# Editing a minibinder against Cas2

The target is CRISPR-associated endoribonuclease Cas2 3.

Target sequence: MILVTYDVNTVEPGGRRRLRQVAKACQDYGQRVQNSVFEVEVDPARWVALKARLEAIIDPALDSLRYYDLGANWQRRVDHVGAKPAVDLHGPLIL

Starting minibinder: SERMRRFKSLAKRLLRKIDDPDELRRAKDAIVMAVYGINYAEQGEGSMSKEELKKFLADVKETLVKLAKKDKELAEEIKRFFNSLIKELD

In silico complex, binder last:
Amino acid sequence: MILVTYDVNTVEPGGRRRLRQVAKACQDYGQRVQNSVFEVEVDPARWVALKARLEAIIDPALDSLRYYDLGANWQRRVDHVGAKPAVDLHGPLIL
Amino acid sequence: SERMRRFKSLAKRLLRKIDDPDELRRAKDAIVMAVYGINYAEQGEGSMSKEELKKFLADVKETLVKLAKKDKELAEEIKRFFNSLIKELD
């Protein structure tokens, strides 16, 4: 599972289009967990495709894009029949 | 975990100090990233190298400290929390 986080600069012309395109690309491959944070759990070929698509969209002078590979089993320790992620992001403290 | 409870307490204080909508959005994103990083560090299993995990936690620390700029005590507590966690990885 890979966490993808981005910060697209929307001040300049074209920034809103880049934001929409980045969000769409992330939604096509993964699940949104916060405004600009996605969980992506795909095979290596689909990851290469997503990474290439994201890097083609962002402007490296204006935007930031980060990936963190948490591995395959970061949530496997809990029984997860239809279960949410082990991290409760919707608790009264956050979100 | 006790460490996670401490972080959530710091995150609550941070969110109360932020008035700007853009900064609030960034703070919420960074808090979520922090929770993933803390859980990863506590479980001790995965594909992320020690060096990659330190960078992940340092990136999150830097973001949260900048967002806490109006409250020097809170910023220092956040810095101390992450520095302690990063040191444990050595």

All structures and changes in binding described here are computed predictions, and none has been measured.

1. Problem: How does the binder fare with the edits K12R/V32T? Solution: This candidate is superior by the score and becomes the reference, the design that later candidates are built on and compared with. In binder helix 2, Val32 lies against target Gln34 and Leu89. The similarly sized Thr32 gives up Leu89 but adds a hydrogen bond to Gln34. In helix 1, Arg12 grazes target Leu93, where Lys12 has no steady partner. The hydrogen bond may explain the gain, but neither edit is tested alone.

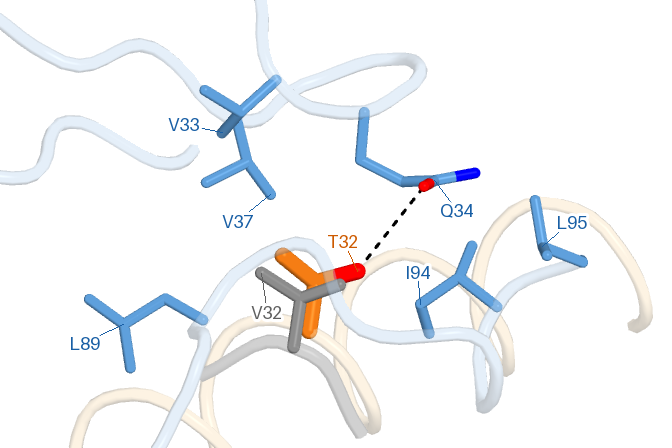
V32T near target Gln34 and Leu89, with the old side chain in gray, the new one in orange and target residues in blue. In every panel, a dashed line is a polar contact in that particular model; the description keeps to bonds found in a majority of the models.

2. Problem: What does Y36F/M48L do? Solution: It is predicted to diminish binding sharply, and the binder can no longer be placed reliably on the target. In the reference, binder Tyr36 sits among target Met1, Leu3 and Leu70 and hydrogen-bonds to Glu39, while binder Met48 only brushes target Asp69 and Leu70. Phenylalanine lacks the hydroxyl for that bond, a likely cause, although the loop edit at 48 may share the blame.

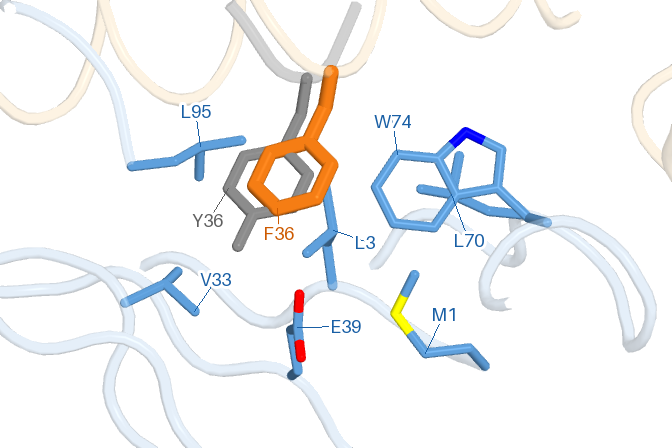
Y36F among target Met1, Leu3, Glu39 and Leu70.

3. Problem: How does V35L, in helix 2, compare? Solution: It is a better predicted binder and is carried forward. Both side chains rest against target Leu89, but binder Lys28 now reaches target Leu95, and binder Tyr36 reaches target Val87. The longer leucine may help the target's C-terminal loop settle along the helix.

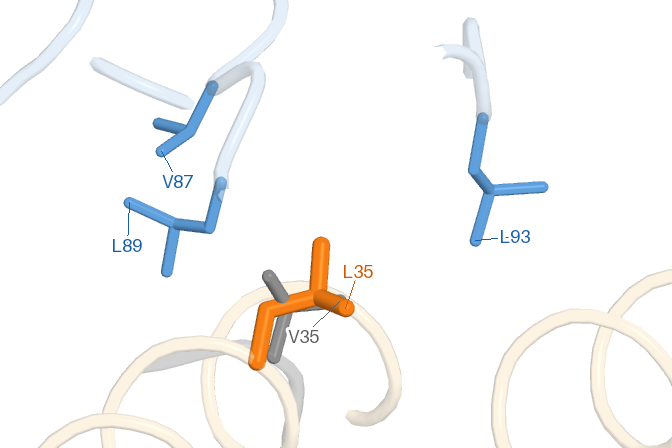
V35L beside target Val87, Leu89 and Leu93.

4. Problem: What happens with M33I/S47G? Solution: The pair is predicted to boost binding and joins the reference. Binder Ile33 keeps methionine's contacts with Thr5 and Val37 on the target's strands but drops Leu3 and Tyr68. In the binder's loop, Gly47 loses serine's hydrogen bonds to target Asp69 and Gly71, while its neighbour Met48 gains a backbone-to-backbone hydrogen bond with that same aspartate. Glycine's flexibility may permit the new pairing, though the effects of the two edits cannot be separated.

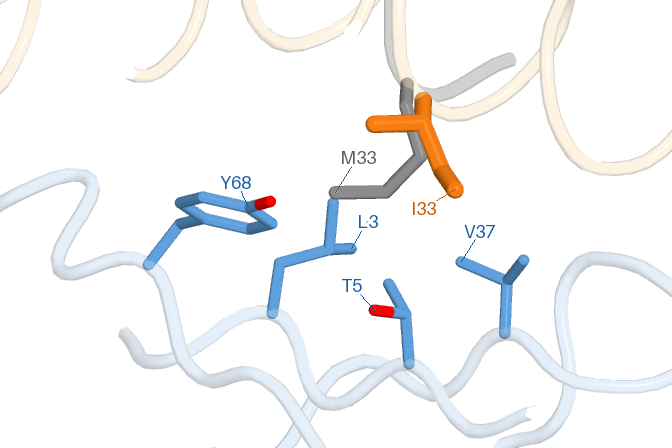
M33I facing target Leu3, Thr5, Val37 and Tyr68.

5. Problem: What is the effect of M4L/I33W? Solution: The candidate is far inferior by the score. Binder Trp33 touches target Thr5 and Arg66 but loses Val37, and Leu4 lacks methionine's faint contact with target Val87. The whole binder shifts, taking its Lys8 and Arg12 off target Leu93 and its Lys28 off target Leu95. Tryptophan is probably too bulky to fit against these strands, though M4L could contribute.

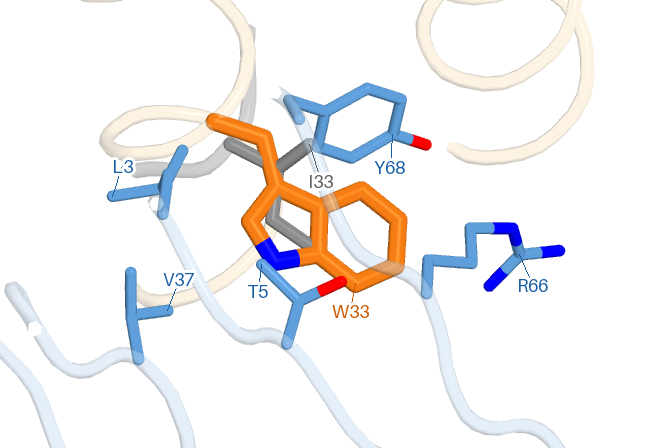
I33W with target Thr5, Val37 and Arg66.

6. Problem: Where does R26N/L35I land? Solution: It is a poorer predicted binder, so the reference stands. Binder Arg26 forms a salt bridge with target Asp7, which the short, neutral Asn26 cannot replace. Binder position 35 only skims target Val87 and Leu89 with either side chain, making the lost charge pair the likelier explanation.

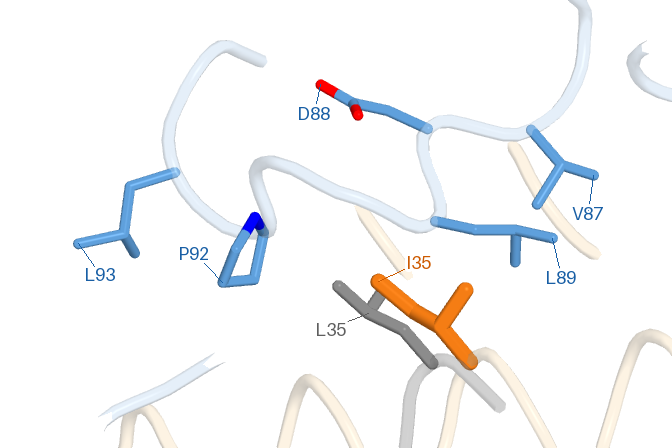
L35I near target Val87, Asp88 and Leu89.

7. Problem: How does F56I, in helix 3, affect the design? Solution: It is predicted to diminish binding. Binder Ile56 still meets target Tyr68, but the surrounding contacts rearrange. Some are gained, while binder Tyr36 loses target Met1 and Val33, and binder Met48 loses target Tyr68. A shorter side chain that branches near the backbone may fit less well against the tyrosine ring.

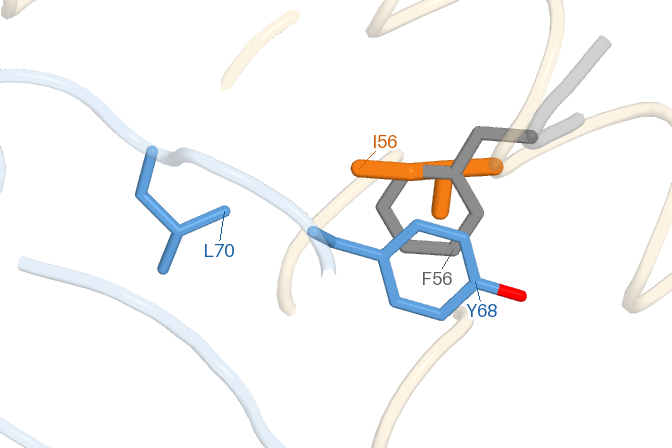
F56I beside target Tyr68 and Leu70.

8. Problem: What comes of L15I, in helix 1? Solution: Predicted binding is essentially unchanged, and the edit is not kept. Binder Leu15 makes only glancing contact with target Leu95, and Ile15 has no steady partner. Swapping one hydrophobic isomer for the other seems to matter little at this edge of the interface.

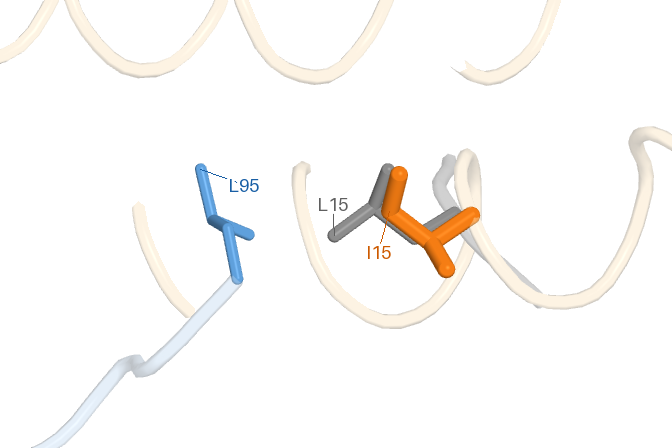
L15I near target Leu95.

9. Problem: How does R25H/D29P perform? Solution: It is a much poorer predicted binder. Binder His25 keeps arginine's contact with target Asn35, but Pro29 loses aspartate's hydrogen bonds to the backbone of target Asn35 and Ser36. The bond from binder Thr32 to target Gln34 also disappears. Proline has no carboxylate to offer this target loop and tends to distort helices, so it is the main suspect of the two.

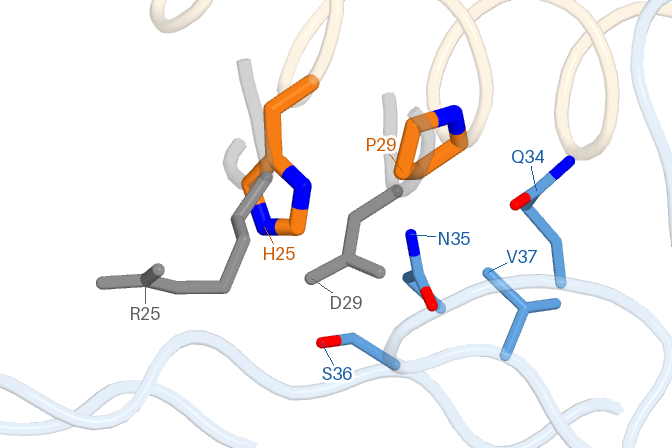
R25H/D29P along target Gln34, Asn35, Ser36 and Val37.

10. Problem: What follows from Y40G, in helix 2? Solution: The edit is predicted to diminish binding greatly. Binder Tyr40 leans on target Leu70, whereas Gly40 merely grazes target Trp74. Other binder residues pick up contact with that leucine, but binder Met48 loses its backbone bond to target Asp69. Removing the ring probably leaves a gap, and glycine may also loosen the helix leading into the loop.

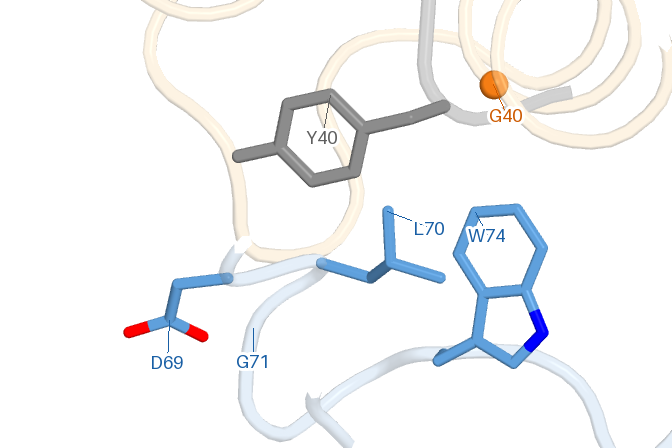
Y40G with target Asp69, Leu70 and Trp74.

11. Problem: How does the design respond to L15Q? Solution: It is far inferior by the score. Binder Gln15 touches target Leu95 as lightly as leucine does, yet the binder shifts, and its Arg12, Ile31 and Tyr36 lose target Leu93, Leu95 and Leu89, respectively. Since isoleucine is tolerated here, position 15 probably needs to be hydrophobic, perhaps to hold the binder's helices together.

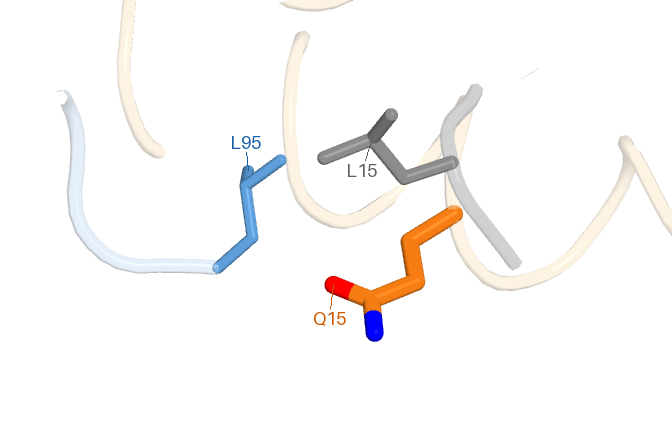
L15Q near target Leu95, with the old binder laid onto the new pose.

12. Problem: What does K8F/F56L bring? Solution: The result is a poorer predicted binder. Binder Lys8 hydrogen-bonds to the backbone of target Asp88 and lies along Leu93, while Phe8 trades both for contact with target Ala86. Binder Leu56 stays against target Tyr68. The missing hydrogen bond is a plausible cost, but either edit could be responsible.

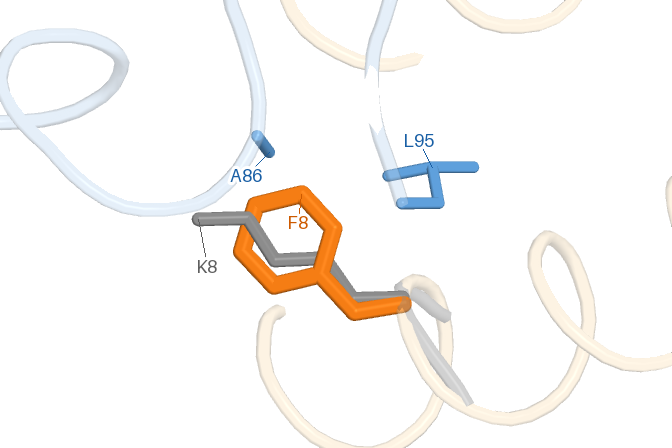
K8F with target Ala86 and Leu95, the old binder overlaid on the new pose.

13. Problem: How does R12V measure up? Solution: It is about level by the score, and the reference keeps arginine. Binder Arg12 rests on target Leu93, which Val12 scarcely reaches. Neither that contact nor the positive charge appears to be essential in this design.

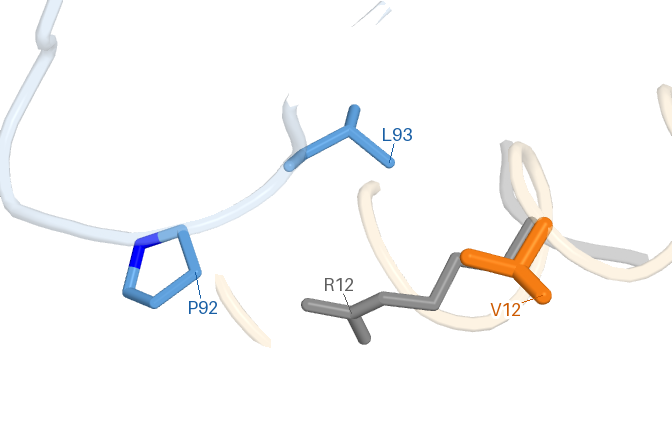
R12V beside target Pro92 and Leu93.

14. Problem: What is the outcome of E45F, in the binder's loop? Solution: It is predicted to diminish binding steeply. Binder Glu45 only skims the target from Leu70 to Asn73, whereas Phe45 settles against target Trp74 and Arg77. Meanwhile, binder Met48 loses target Tyr68 and its backbone bond to Asp69. The ring's new contacts may come at the price of pulling the loop out of place.

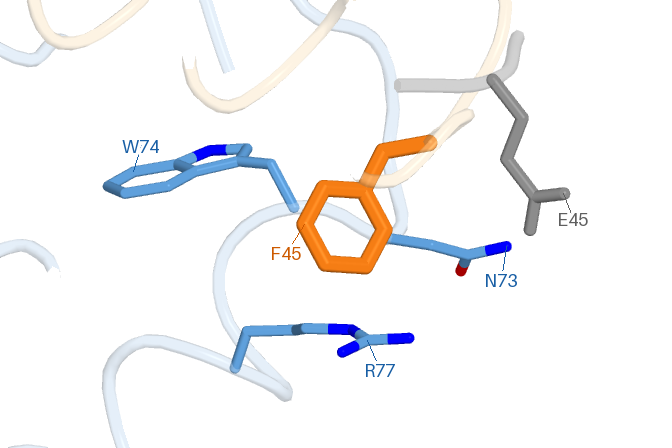
E45F with target Asn73, Trp74 and Arg77.

15. Problem: Where does I33V leave the design? Solution: It is a comparable predicted binder, and isoleucine stays. Binder Val33 retains target Thr5 and Val37 and also touches Leu3. This patch of the target's strands seems to accept either compact, branched hydrophobic residue.

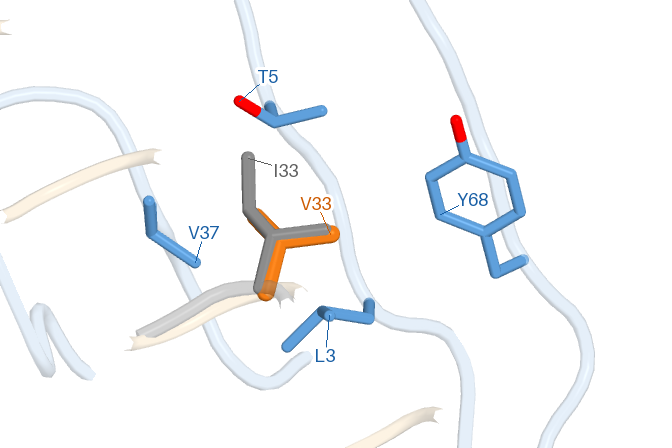
I33V facing target Leu3, Thr5 and Val37.

16. Problem: What does K8I do? Solution: The candidate is inferior by the score. Binder Ile8 cannot make lysine's hydrogen bond to the backbone of target Asp88, and it only brushes target Val87 and Leu93. Together with the Phe8 candidate, this suggests that a long side chain ending in an amine suits the loop's exposed carbonyls better than a purely hydrophobic one.

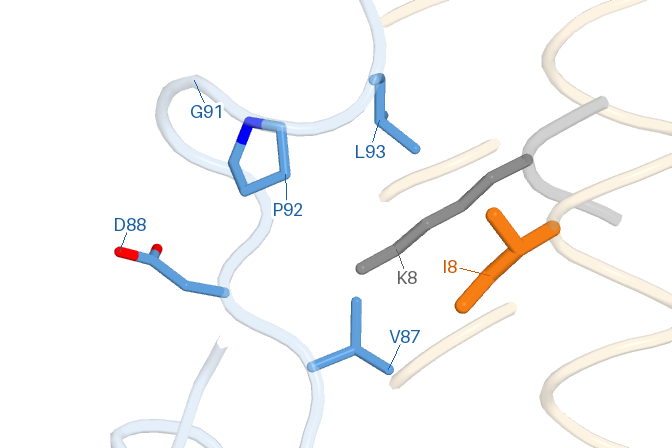
K8I near target Val87, Asp88 and Leu93.

17. Problem: How does E45D fare? Solution: It is a far poorer predicted binder, despite keeping the charge. Binder Asp45, like glutamate, makes only faint contact around target Leu70, Gly71 and Asn73, so its own contacts do not explain the drop. As with Phe45, however, binder Met48 loses target Tyr68 and the backbone bond to Asp69, which again suggests a change in the loop's shape.

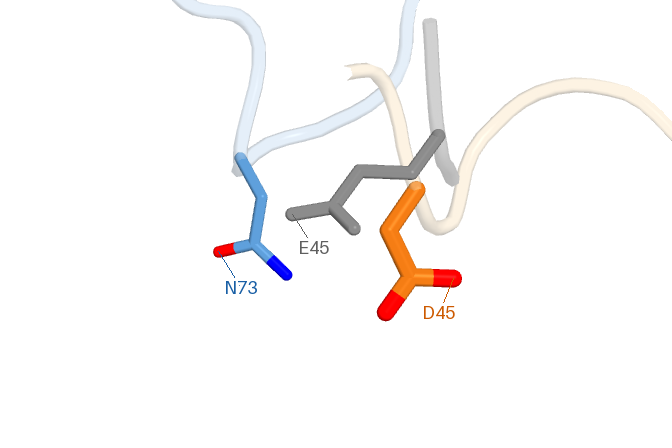
E45D beside target Asn73.

18. Problem: What about the combination G44A/E45D? Solution: It is predicted to diminish binding, though less severely than E45D alone. Neither new binder residue has a steady target partner, and binder Met48 loses its hold on target Tyr68 and Asp69, including the backbone bond. Ala44 seems to offset part of the damage, possibly through a new contact between binder Asn39 and target Leu89.

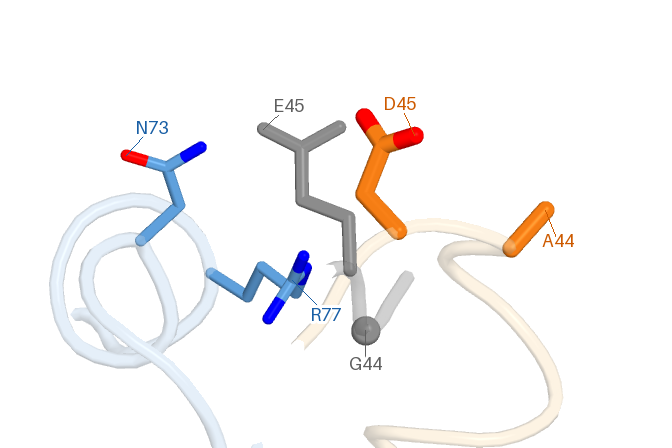
G44A/E45D near target Asn73 and Arg77.

19. Problem: How does F56M compare? Solution: It is superior by the score and becomes the reference. Binder Met56 keeps the contact with target Tyr68, and nearby binder Asp59 regains its contact with target Arg66, although binder Tyr36 loses target Met1 and Leu89. Unbranched, flexible methionine may adapt to this spot more readily than a rigid ring or the branched isoleucine and leucine.

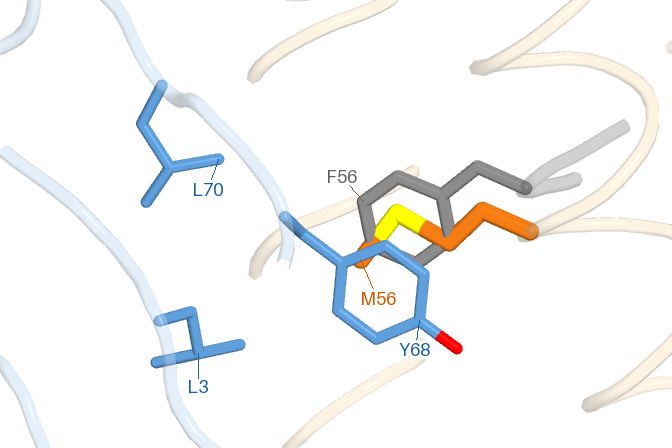
F56M with target Leu3, Tyr68 and Leu70.

The best design overall is candidate 19, which carries K12R/V32T/M33I/V35L/S47G/F56M. It is a far better predicted binder than the starting design, and its interface is modelled with confidence.

Final sequence: SERMRRFKSLARRLLRKIDDPDELRRAKDAITIALYGINYAEQGEGGMSKEELKKMLADVKETLVKLAKKDKELAEEIKRFFNSLIKELD

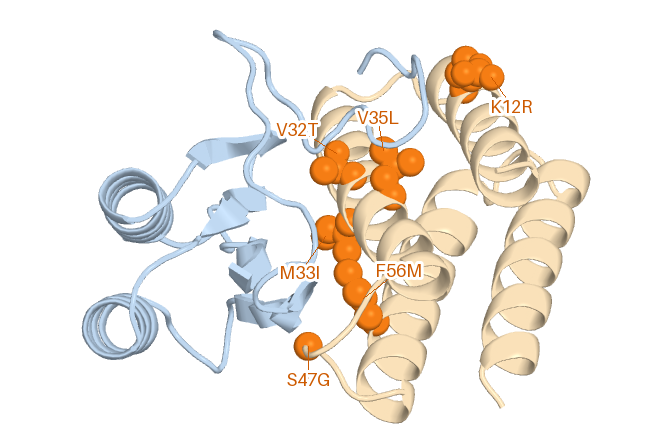
The final complex, with the target in pale blue, the binder in pale orange and the side chains that differ from the start as orange spheres.

What does this target want from a binder? The predictions favor an interface carried by helix 2, with polar anchors among its hydrophobic contacts. Binder Arg26 pairs with target Asp7, and binder Asp29 hydrogen-bonds to the backbone of target Asn35 and Ser36. Binder Tyr36 sets its ring among hydrophobic residues and its hydroxyl on target Glu39, while binder Tyr40 covers target Leu70. Between these, the favored binder has threonine at 32 beside target Gln34, isoleucine or valine at 33 over target Thr5 and Val37, and leucine at 35.

Around that helix, the predictions favor lysine at binder position 8 for the backbone of the target's C-terminal loop (His90 and Gly91 in the final model), a hydrophobic residue at 15, and methionine at 56 against target Tyr68, next to the salt bridge from binder Asp59 to target Arg66. Position 12 is more forgiving. The binder's loop does best with Glu45, Gly47 and Met48, a combination in which the backbone of Met48 pairs with target Asp69.

The changes to avoid, by these predictions, are stripping the polar anchors, putting a polar residue at 15 or glycine at 40, using a branched residue at 56, and disturbing the loop at 45. Tryptophan at 33 and proline at 29 also look costly, although each appears only alongside another edit.